Fitting a nanobody to a MoaD/ThiS family protein

A surface that mixes hydrophobic and polar groups asks a binder to cover the former without stranding the latter away from water and hydrogen-bond partners. The target here, a MoaD/ThiS family protein from Planctomycetia, posed this problem across its strands and neighboring loops. Binding was never measured, and every structure and outcome below was computed.

Target sequence: MKITIEYYGIPRQRVGIAREFYEFDGEEMGIHDVIRTVAKKHPAFEKHCMDGDILNKHMVVNLNGNQFFQSEDGLARDGDALLILSMDAGG

Starting nanobody sequence: EVQLLESGGGLVQPGGSLRLSCAASGFTVSDYLMSWVRQAPGKGPEWVSGIGGDDGSTYYADSVKGRFTISRDNSKNTLYLQMNSLRAEDTAVYYCARYERDENISGPDYRGQGTLVTVSS

A model of the two together, with the target as the first chain:
């Protein structure tokens, strides 16, 4: 399956890109596992956006611009976009 | 032209309520991920709440859960923040923001001038 990661605020600043594409095996994947894969690929994301193996309390996750998750317990499927946002305002 | 206009702020006693409005023009609010952000004097911005596009799920910062409610009225193209049980720490300028997801232009691109909420005895 193919997942798009969209970075906003601190994630974008630290990773240095606005979005990127990931391919995973299977039909669905836990958002927690997607986030850990992002952190493994991007040391700057792991350093600034994570608290241990989960997103820190300043990060928010949204699926497709529609569904927020209170934790990383949701699922992503083929064609989904995972928006990783920080608690700061744009202009 | 995209514009956001916040209103409804004012002086209120602790325990009181206010309803903030964000009138949008130049785009349809239900097509976008929208949020409320606040900035207290001398502090950085704090994300308060968000609402997703389409059928829209909502999300709240822990500091406001159970007290604040984000909503929108698509017929008026307006975003709302109902604030109940207000506390002194809720004193801030409140902004609404729109997230742009276009590959070439991305991030929260727009916010209004804000509306001041003061919670004081």
């Amino acid at each position: 399956m193919k997942i798009t990661i969209e970075y906003y605020g601190i994630p974008r600043q630290r990773v240095g890109i606005a979005r990127e594409f990931y391919e995973f095996d299977g039909e669905e994947m836990g958002i927690h596992d997607v986030i850990r894969t992002v952190a493994k690929k991007h040391p700057a994301f792991e350093k600034h956006c994570m608290d241990g193996d989960i997103l820190n309390k300043h990060m928010v996750v949204n699926l497709n611009g529609n569904q927020f998750f209170q934790s990383e317990d949701g699922l992503a499927r083929d064609g989904d976009a995972l928006l990783i946002l920080s608690m700061d305002a744009g202009g | 032209e995209v514009q956001l206009l916040e209103s409804g702020g004012g002086l209120v006693q602790p325990g009181g309520s206010l309803r903030l409005s964000c009138a949008a023009s130049g785009f349809t609010v239900s097509d976008y991920l929208m949020s409320w952000v606040r900035q207290a004097p001398g502090k950085g911005p704090e994300w308060v709440s968000g609402i997703g596009g389409d059928d829209g799920s909502t999300y709240y910062a822990d500091s406001v859960k159970g007290r604040f409610t984000i909503s929108r009225d698509n017929s008026k193209n307006t975003l709302y923040l109902q604030m109940n049980s207000l506390r002194a720490e809720d004193t801030a300028v409140y902004y609404c923001a729109r997230y742009e997801r276009d590959e070439n232009i991305s991030g929260p691109d727009y916010r209004g001038q804000g509306t001041l909420v003061t919670v004081s005895s």

Residues were numbered sequentially along each chain, without an antibody scheme. In the starting model, binder Leu33, Trp47 and Tyr59 surrounded target Phe68, while the second complementarity-determining region (CDR2) bonded to the target backbone nearby. From CDR3, binder Tyr99 lay against target Tyr8 and Leu85, and binder Arg101 paired with target Glu6. Each variant was made from, and compared with, the best nanobody so far, called the reference.

Carrying S57T/S106Y, the binder was predicted to interact far more weakly than the reference. Binder Ser57 had hydrogen bonded to the backbone of target Asn66 and Phe68, whereas binder Ser106 only grazed target Tyr8 and Arg12. The variant could not be placed reliably. Either threonine's branch or tyrosine's ring may have caused crowding, and neither was kept.

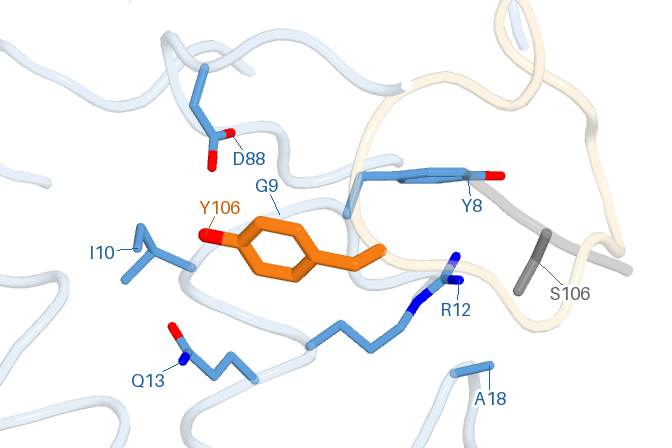
S106Y overlaid on the reference pose, with the old side chain gray, the new one orange and target residues, including Tyr8 and Arg12, blue. In every panel, a dashed line is a polar contact in that particular model; the text counts only contacts that most of the models share.

The G107D variant was expected to bind far less tightly than the reference. Binder Gly107 in CDR3 had no lasting target contact, yet its replacement left no dependable model of the complex. Glycine allows backbone angles and close approaches that other residues resist, so the loop may have needed its flexibility or small size.

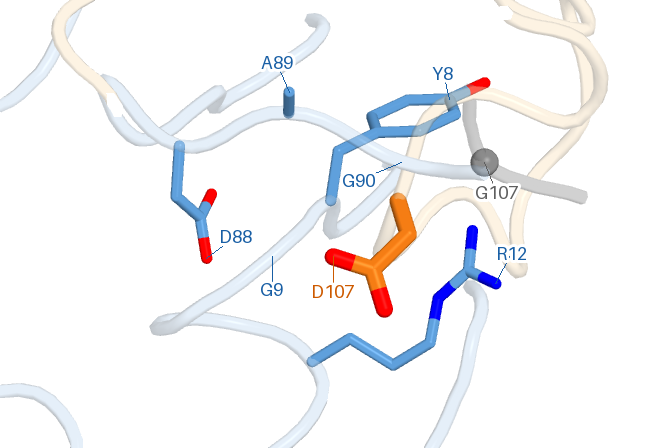
G107D overlaid on the reference pose, near target Tyr8, Arg12 and Asp88.

The computed outcome of G52Q/E100K for target engagement was a large loss. Binder Gly52 had lightly touched target Gly65, Asn66 and Phe68, and binder Glu100 had brushed target Tyr8. No credible pose emerged. Glutamine may have overfilled the space beside CDR2, but the charge reversal in CDR3 could also have been responsible.

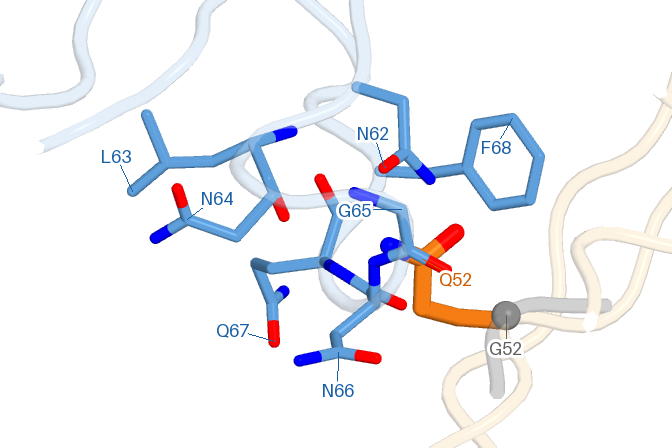
G52Q overlaid on the reference pose, beside target Gly65, Asn66 and Phe68.

With I105L, the modelled interaction was stronger, and this variant became the reference. Binder Ile105 in CDR3 had made no steady contact, while leucine just reached target Ala18. Elsewhere, binder Glu100 gained a backbone hydrogen bond to target Tyr8, and binder Trp47 lost its packing against target Val60. Moving the side-chain branch away from the backbone may have let the loop settle differently.

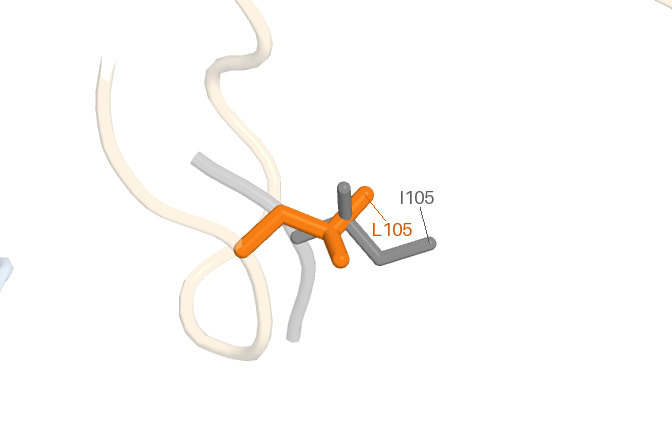
I105L, with no target residue close enough to be drawn.

The L33A variant was predicted to bind far less tightly than the reference. Binder Leu33 in CDR1 had rested against target Gly65 and Phe68, and with alanine the binding position became uncertain. A methyl group probably could not cover the aromatic ring as leucine had.

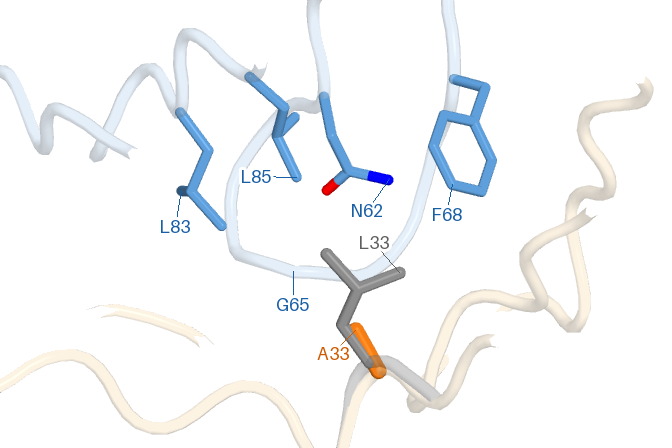
L33A overlaid on the reference pose, facing target Asn62, Gly65 and Phe68.

For E100F/R101N, the predicted result was a large loss. Binder Arg101 had formed a salt bridge with target Glu6, hydrogen bonded to the backbone of target Asn64 and packed against target Leu83, while the backbone of binder Glu100 bonded to target Tyr8. The variant gave no trustworthy pose. Asparagine lacks arginine's reach and charge, a plausible cause, although the phenylalanine may have contributed.

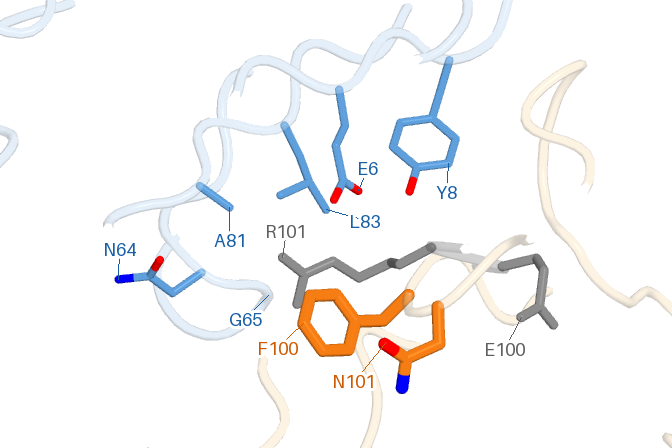
E100F/R101N, with target Glu6, Tyr8, Asn64 and Leu83.

Carrying L33Y, the binder had a far weaker computed interaction than the reference. No reliable arrangement replaced the packing of binder Leu33 against target Gly65 and Phe68. Since both alanine and tyrosine fared badly, this space appeared to suit a medium-sized aliphatic side chain.

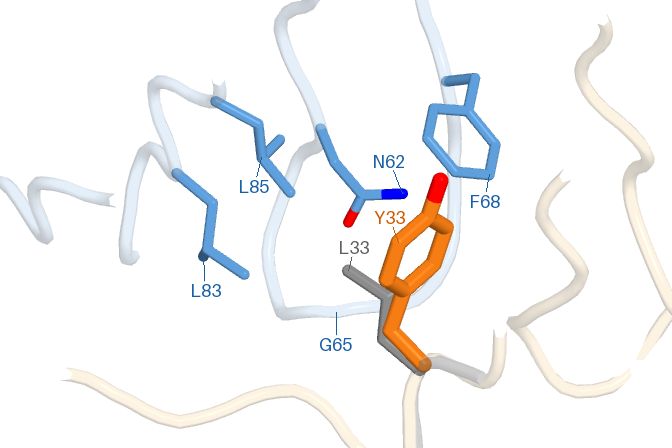
L33Y overlaid on the reference pose, facing target Asn62, Gly65 and Phe68.

The I51H variant was expected to bind far more tightly, and it became the reference, retaining I105L. Binder residue 51 in CDR2 only skimmed target Phe68, whether isoleucine or histidine, and the backbone hydrogen bond from binder Glu100 to target Tyr8 disappeared. These contacts did not explain the gain.

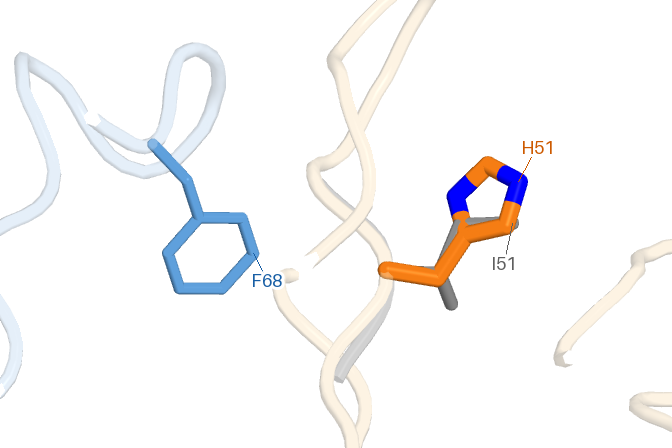
I51H, with target Phe68.

The modelled effect of T58I on engagement was a large loss. Binder residue 58 stayed in marginal contact with target Phe68, but the nanobody shifted on the target. The position lay between binder Ser57 and Tyr59, both of which engaged that phenylalanine, so exchanging a hydroxyl for hydrocarbon may have disturbed their placement.

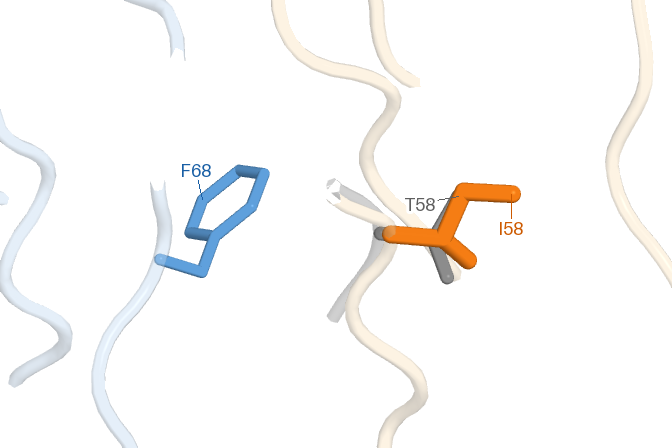
T58I, with target Phe68.

With N104R, the predicted interaction was weaker than that of the reference. Neither side chain at this CDR3 position held a target contact. Binder Leu33 gained packing against target Asn62, and binder Glu100 regained its backbone bond to target Tyr8, so the contacts offered no clear reason for the decline.

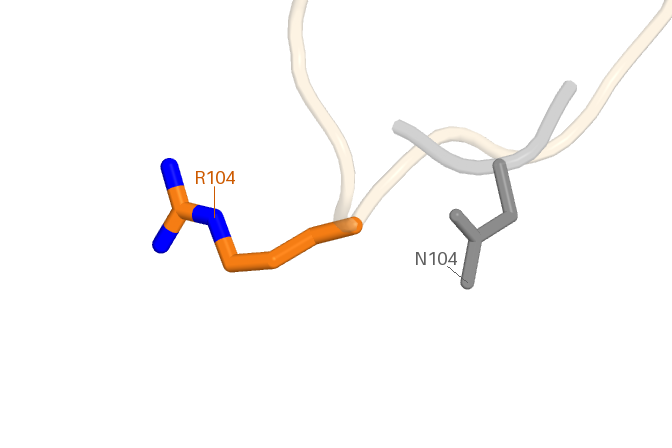
N104R, with the reference binder overlaid on the new pose and no target residue near enough to be drawn.

The S57D/R101F variant was predicted to bind far less tightly and could not be positioned with confidence. Binder Ser57 had hydrogen bonded to target Asn66, Gln67 and Phe68, and binder Arg101 had engaged target Glu6, Arg19, Asn64 and Leu83. Phenylalanine could not supply the salt bridge, while aspartate may have brought an unwelcome charge near backbone carbonyls. Their effects could not be separated.

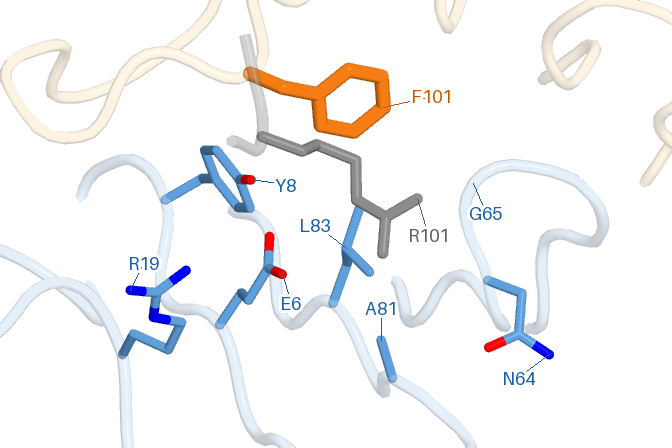
R101F, with target Glu6, Arg19, Asn64 and Leu83.

The computed outcome of the reversion L105I was a loss. In this reference, the backbone of binder Leu105 hydrogen bonded to target Arg12, whereas isoleucine kept no stable contact. This again suggested that branching next to the backbone affected how the loop lay, and leucine stayed.

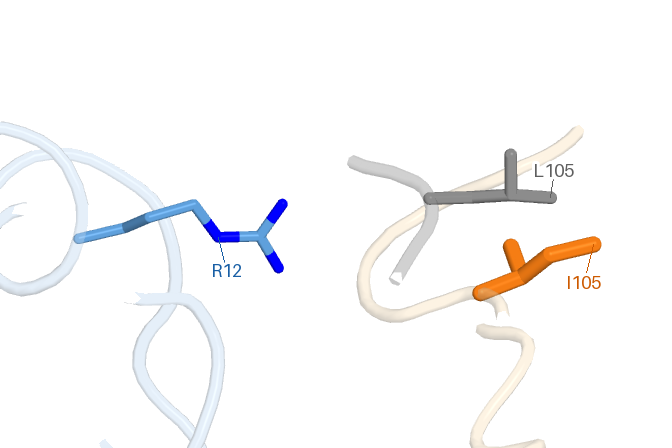
L105I, with target Arg12.

Carrying D54G/E100D, the binder formed a stronger predicted interaction, and both mutations entered the reference. Binder residue 54 in CDR2 grazed target Asn66 before and after, while shortening binder residue 100 removed its faint contact with target Tyr8. In the binder framework, Ala61 gained packing against target Met87. The benefit may therefore have been indirect, and it could not be assigned to either mutation.

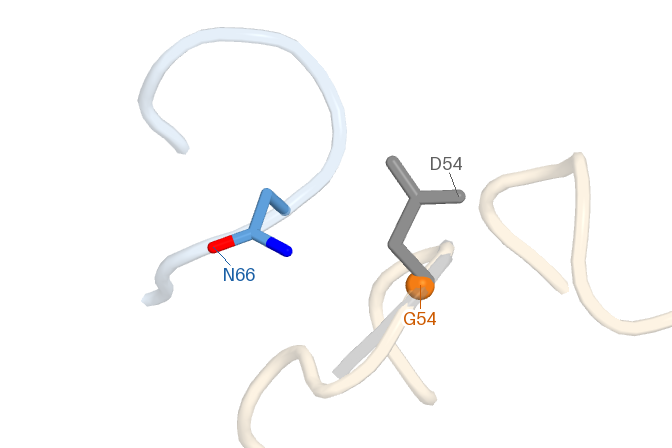
D54G, with target Asn66.

The R101H/G107Y variant was expected to bind far less tightly than the reference, and no convincing complex emerged. Histidine, shorter and mostly neutral, was unlikely to preserve the links from binder Arg101 to target Glu6 and Asn64. Tyrosine also added bulk where binder Gly107 had brushed target Tyr8 and Arg12. Given the earlier result for G107D, either mutation might have sufficed.

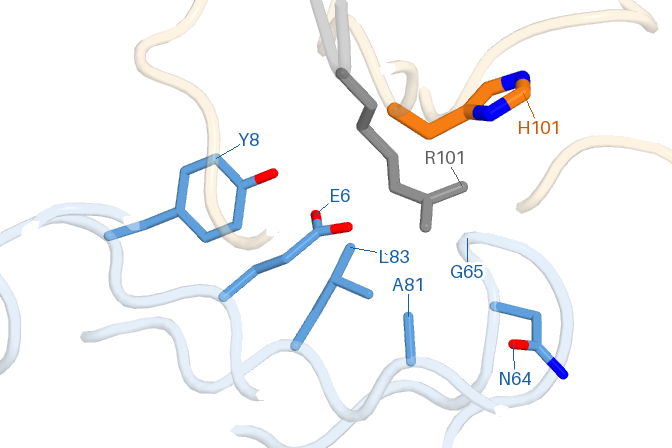
R101H overlaid on the reference pose, near target Glu6, Asn64 and Leu83.

For G56T, the modelled result was a loss of engagement. The light contact of binder Gly56 with target Asn66 vanished, as did the backbone hydrogen bonds from binder Gly53 and Ser57 to that residue. Binder Ser57 gained packing against target Gln67, but binder Trp47 parted from target Val60. Threonine probably distorted a CDR2 turn that glycine accommodated.

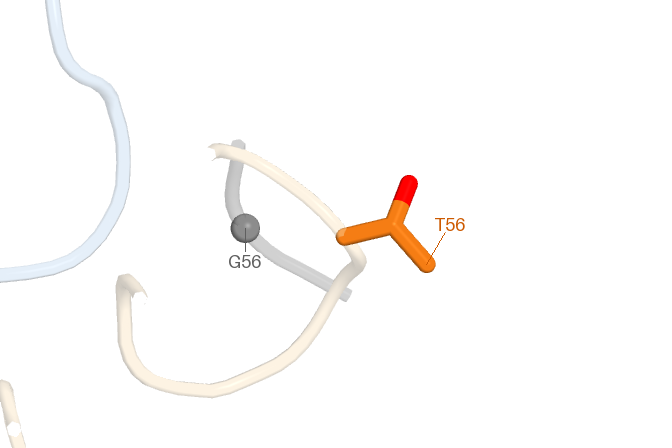
G56T, with the reference binder overlaid on the new pose and no target residue near enough to be drawn.

With L105I, now alongside D54G/E100D, the predicted interaction roughly matched that of the reference. Binder Leu105 had packed against target Glu6, Ala18 and Arg19, and isoleucine packed against target Glu6, Tyr8 and Arg19. Both kept the backbone bond to target Arg12, and binder Arg101 gained one to target Arg19. In this background the loop apparently reached the target with either isomer. Leucine was retained.

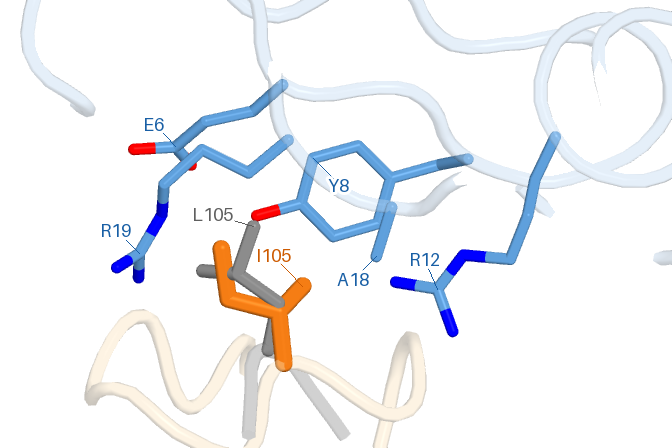
L105I, with target Glu6, Tyr8, Arg12, Ala18 and Arg19.

The Y99V/P108H variant was predicted to bind far less tightly. Valine at binder position 99 still met target Tyr8 but no longer reached target Leu85, and histidine lost the slight contacts of binder Pro108 with target Tyr8, Gly90 and Gly91. Binder Val37 and Trp47 also lost their hold on the target's terminal glycines. New packing by binder Leu33, Trp47 and Tyr59 evidently did not compensate. Loss of the aromatic ring, of proline's rigidity, or of both may have been the cause.

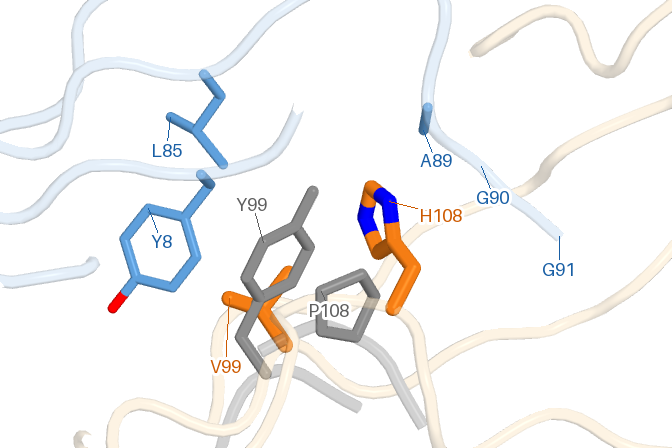
Y99V/P108H, with target Tyr8, Leu85, Gly90 and Gly91.

The computed outcome of G50M/S57W was a large loss. Binder Gly50 in CDR2 had scarcely met target Phe68, whereas methionine packed against it and target Asn62. The bonds from binder Ser57 to target Asn66 and Phe68 were gone, and tryptophan instead lay against target Tyr8, Gly9, Leu85 and Ser86, hydrogen bonding to the backbone of the last. The nanobody had adopted a different pose, perhaps because the added bulk did not fit the original one.

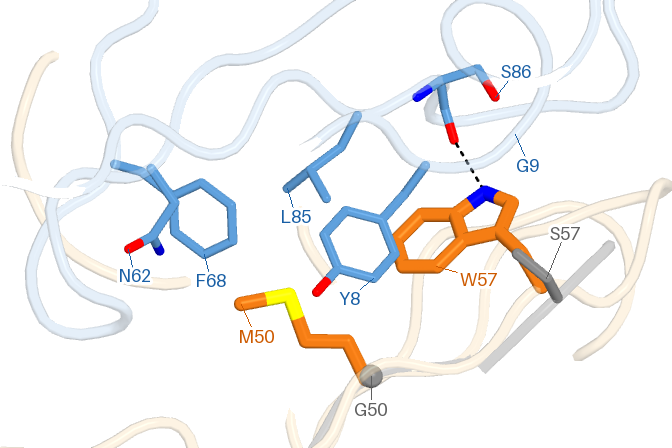
G50M/S57W, with the reference binder overlaid on the new pose, near target Tyr8, Asn62, Phe68, Leu85 and Ser86.

The best design overall carried I51H/D54G/E100D/I105L and was predicted to bind far better than the start, with a confidently modelled interface.

Final nanobody sequence: EVQLLESGGGLVQPGGSLRLSCAASGFTVSDYLMSWVRQAPGKGPEWVSGHGGGDGSTYYADSVKGRFTISRDNSKNTLYLQMNSLRAEDTAVYYCARYDRDENLSGPDYRGQGTLVTVSS

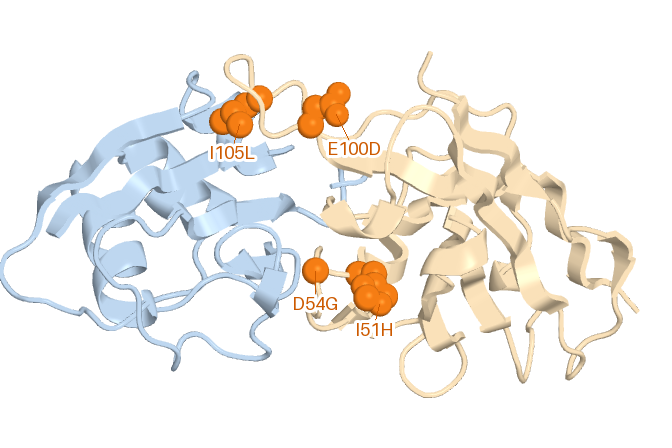
The whole final complex, with the target pale blue, the binder pale orange and the side chains that differ from the start as orange spheres.

Taken together, the predictions favored a binder that enclosed target Phe68 with a medium-sized aliphatic residue at position 33 and aromatic residues at 47 and 59, while its framework Val37, Pro45, Trp47 and Ala61 received the target's tail from Met87 to Gly91. They favored a compact CDR2, with binder Gly53 and Ser57 bonding to the target backbone and with His51, Gly56 and Thr58 alongside. In CDR3 they favored an aromatic residue at 99 spanning target Tyr8 and Leu85, and a long cation at 101 for target Glu6, although binder positions 57, 99 and 101 were changed only in double mutants. Leucine at binder position 105 equalled or bettered isoleucine, depending on background. The changes to avoid, by these predictions, were shrinking or enlarging binder Leu33, removing the charge of binder Arg101, placing arginine at binder position 104, and adding bulk or charge at the small residues of CDR2 or at binder Gly107.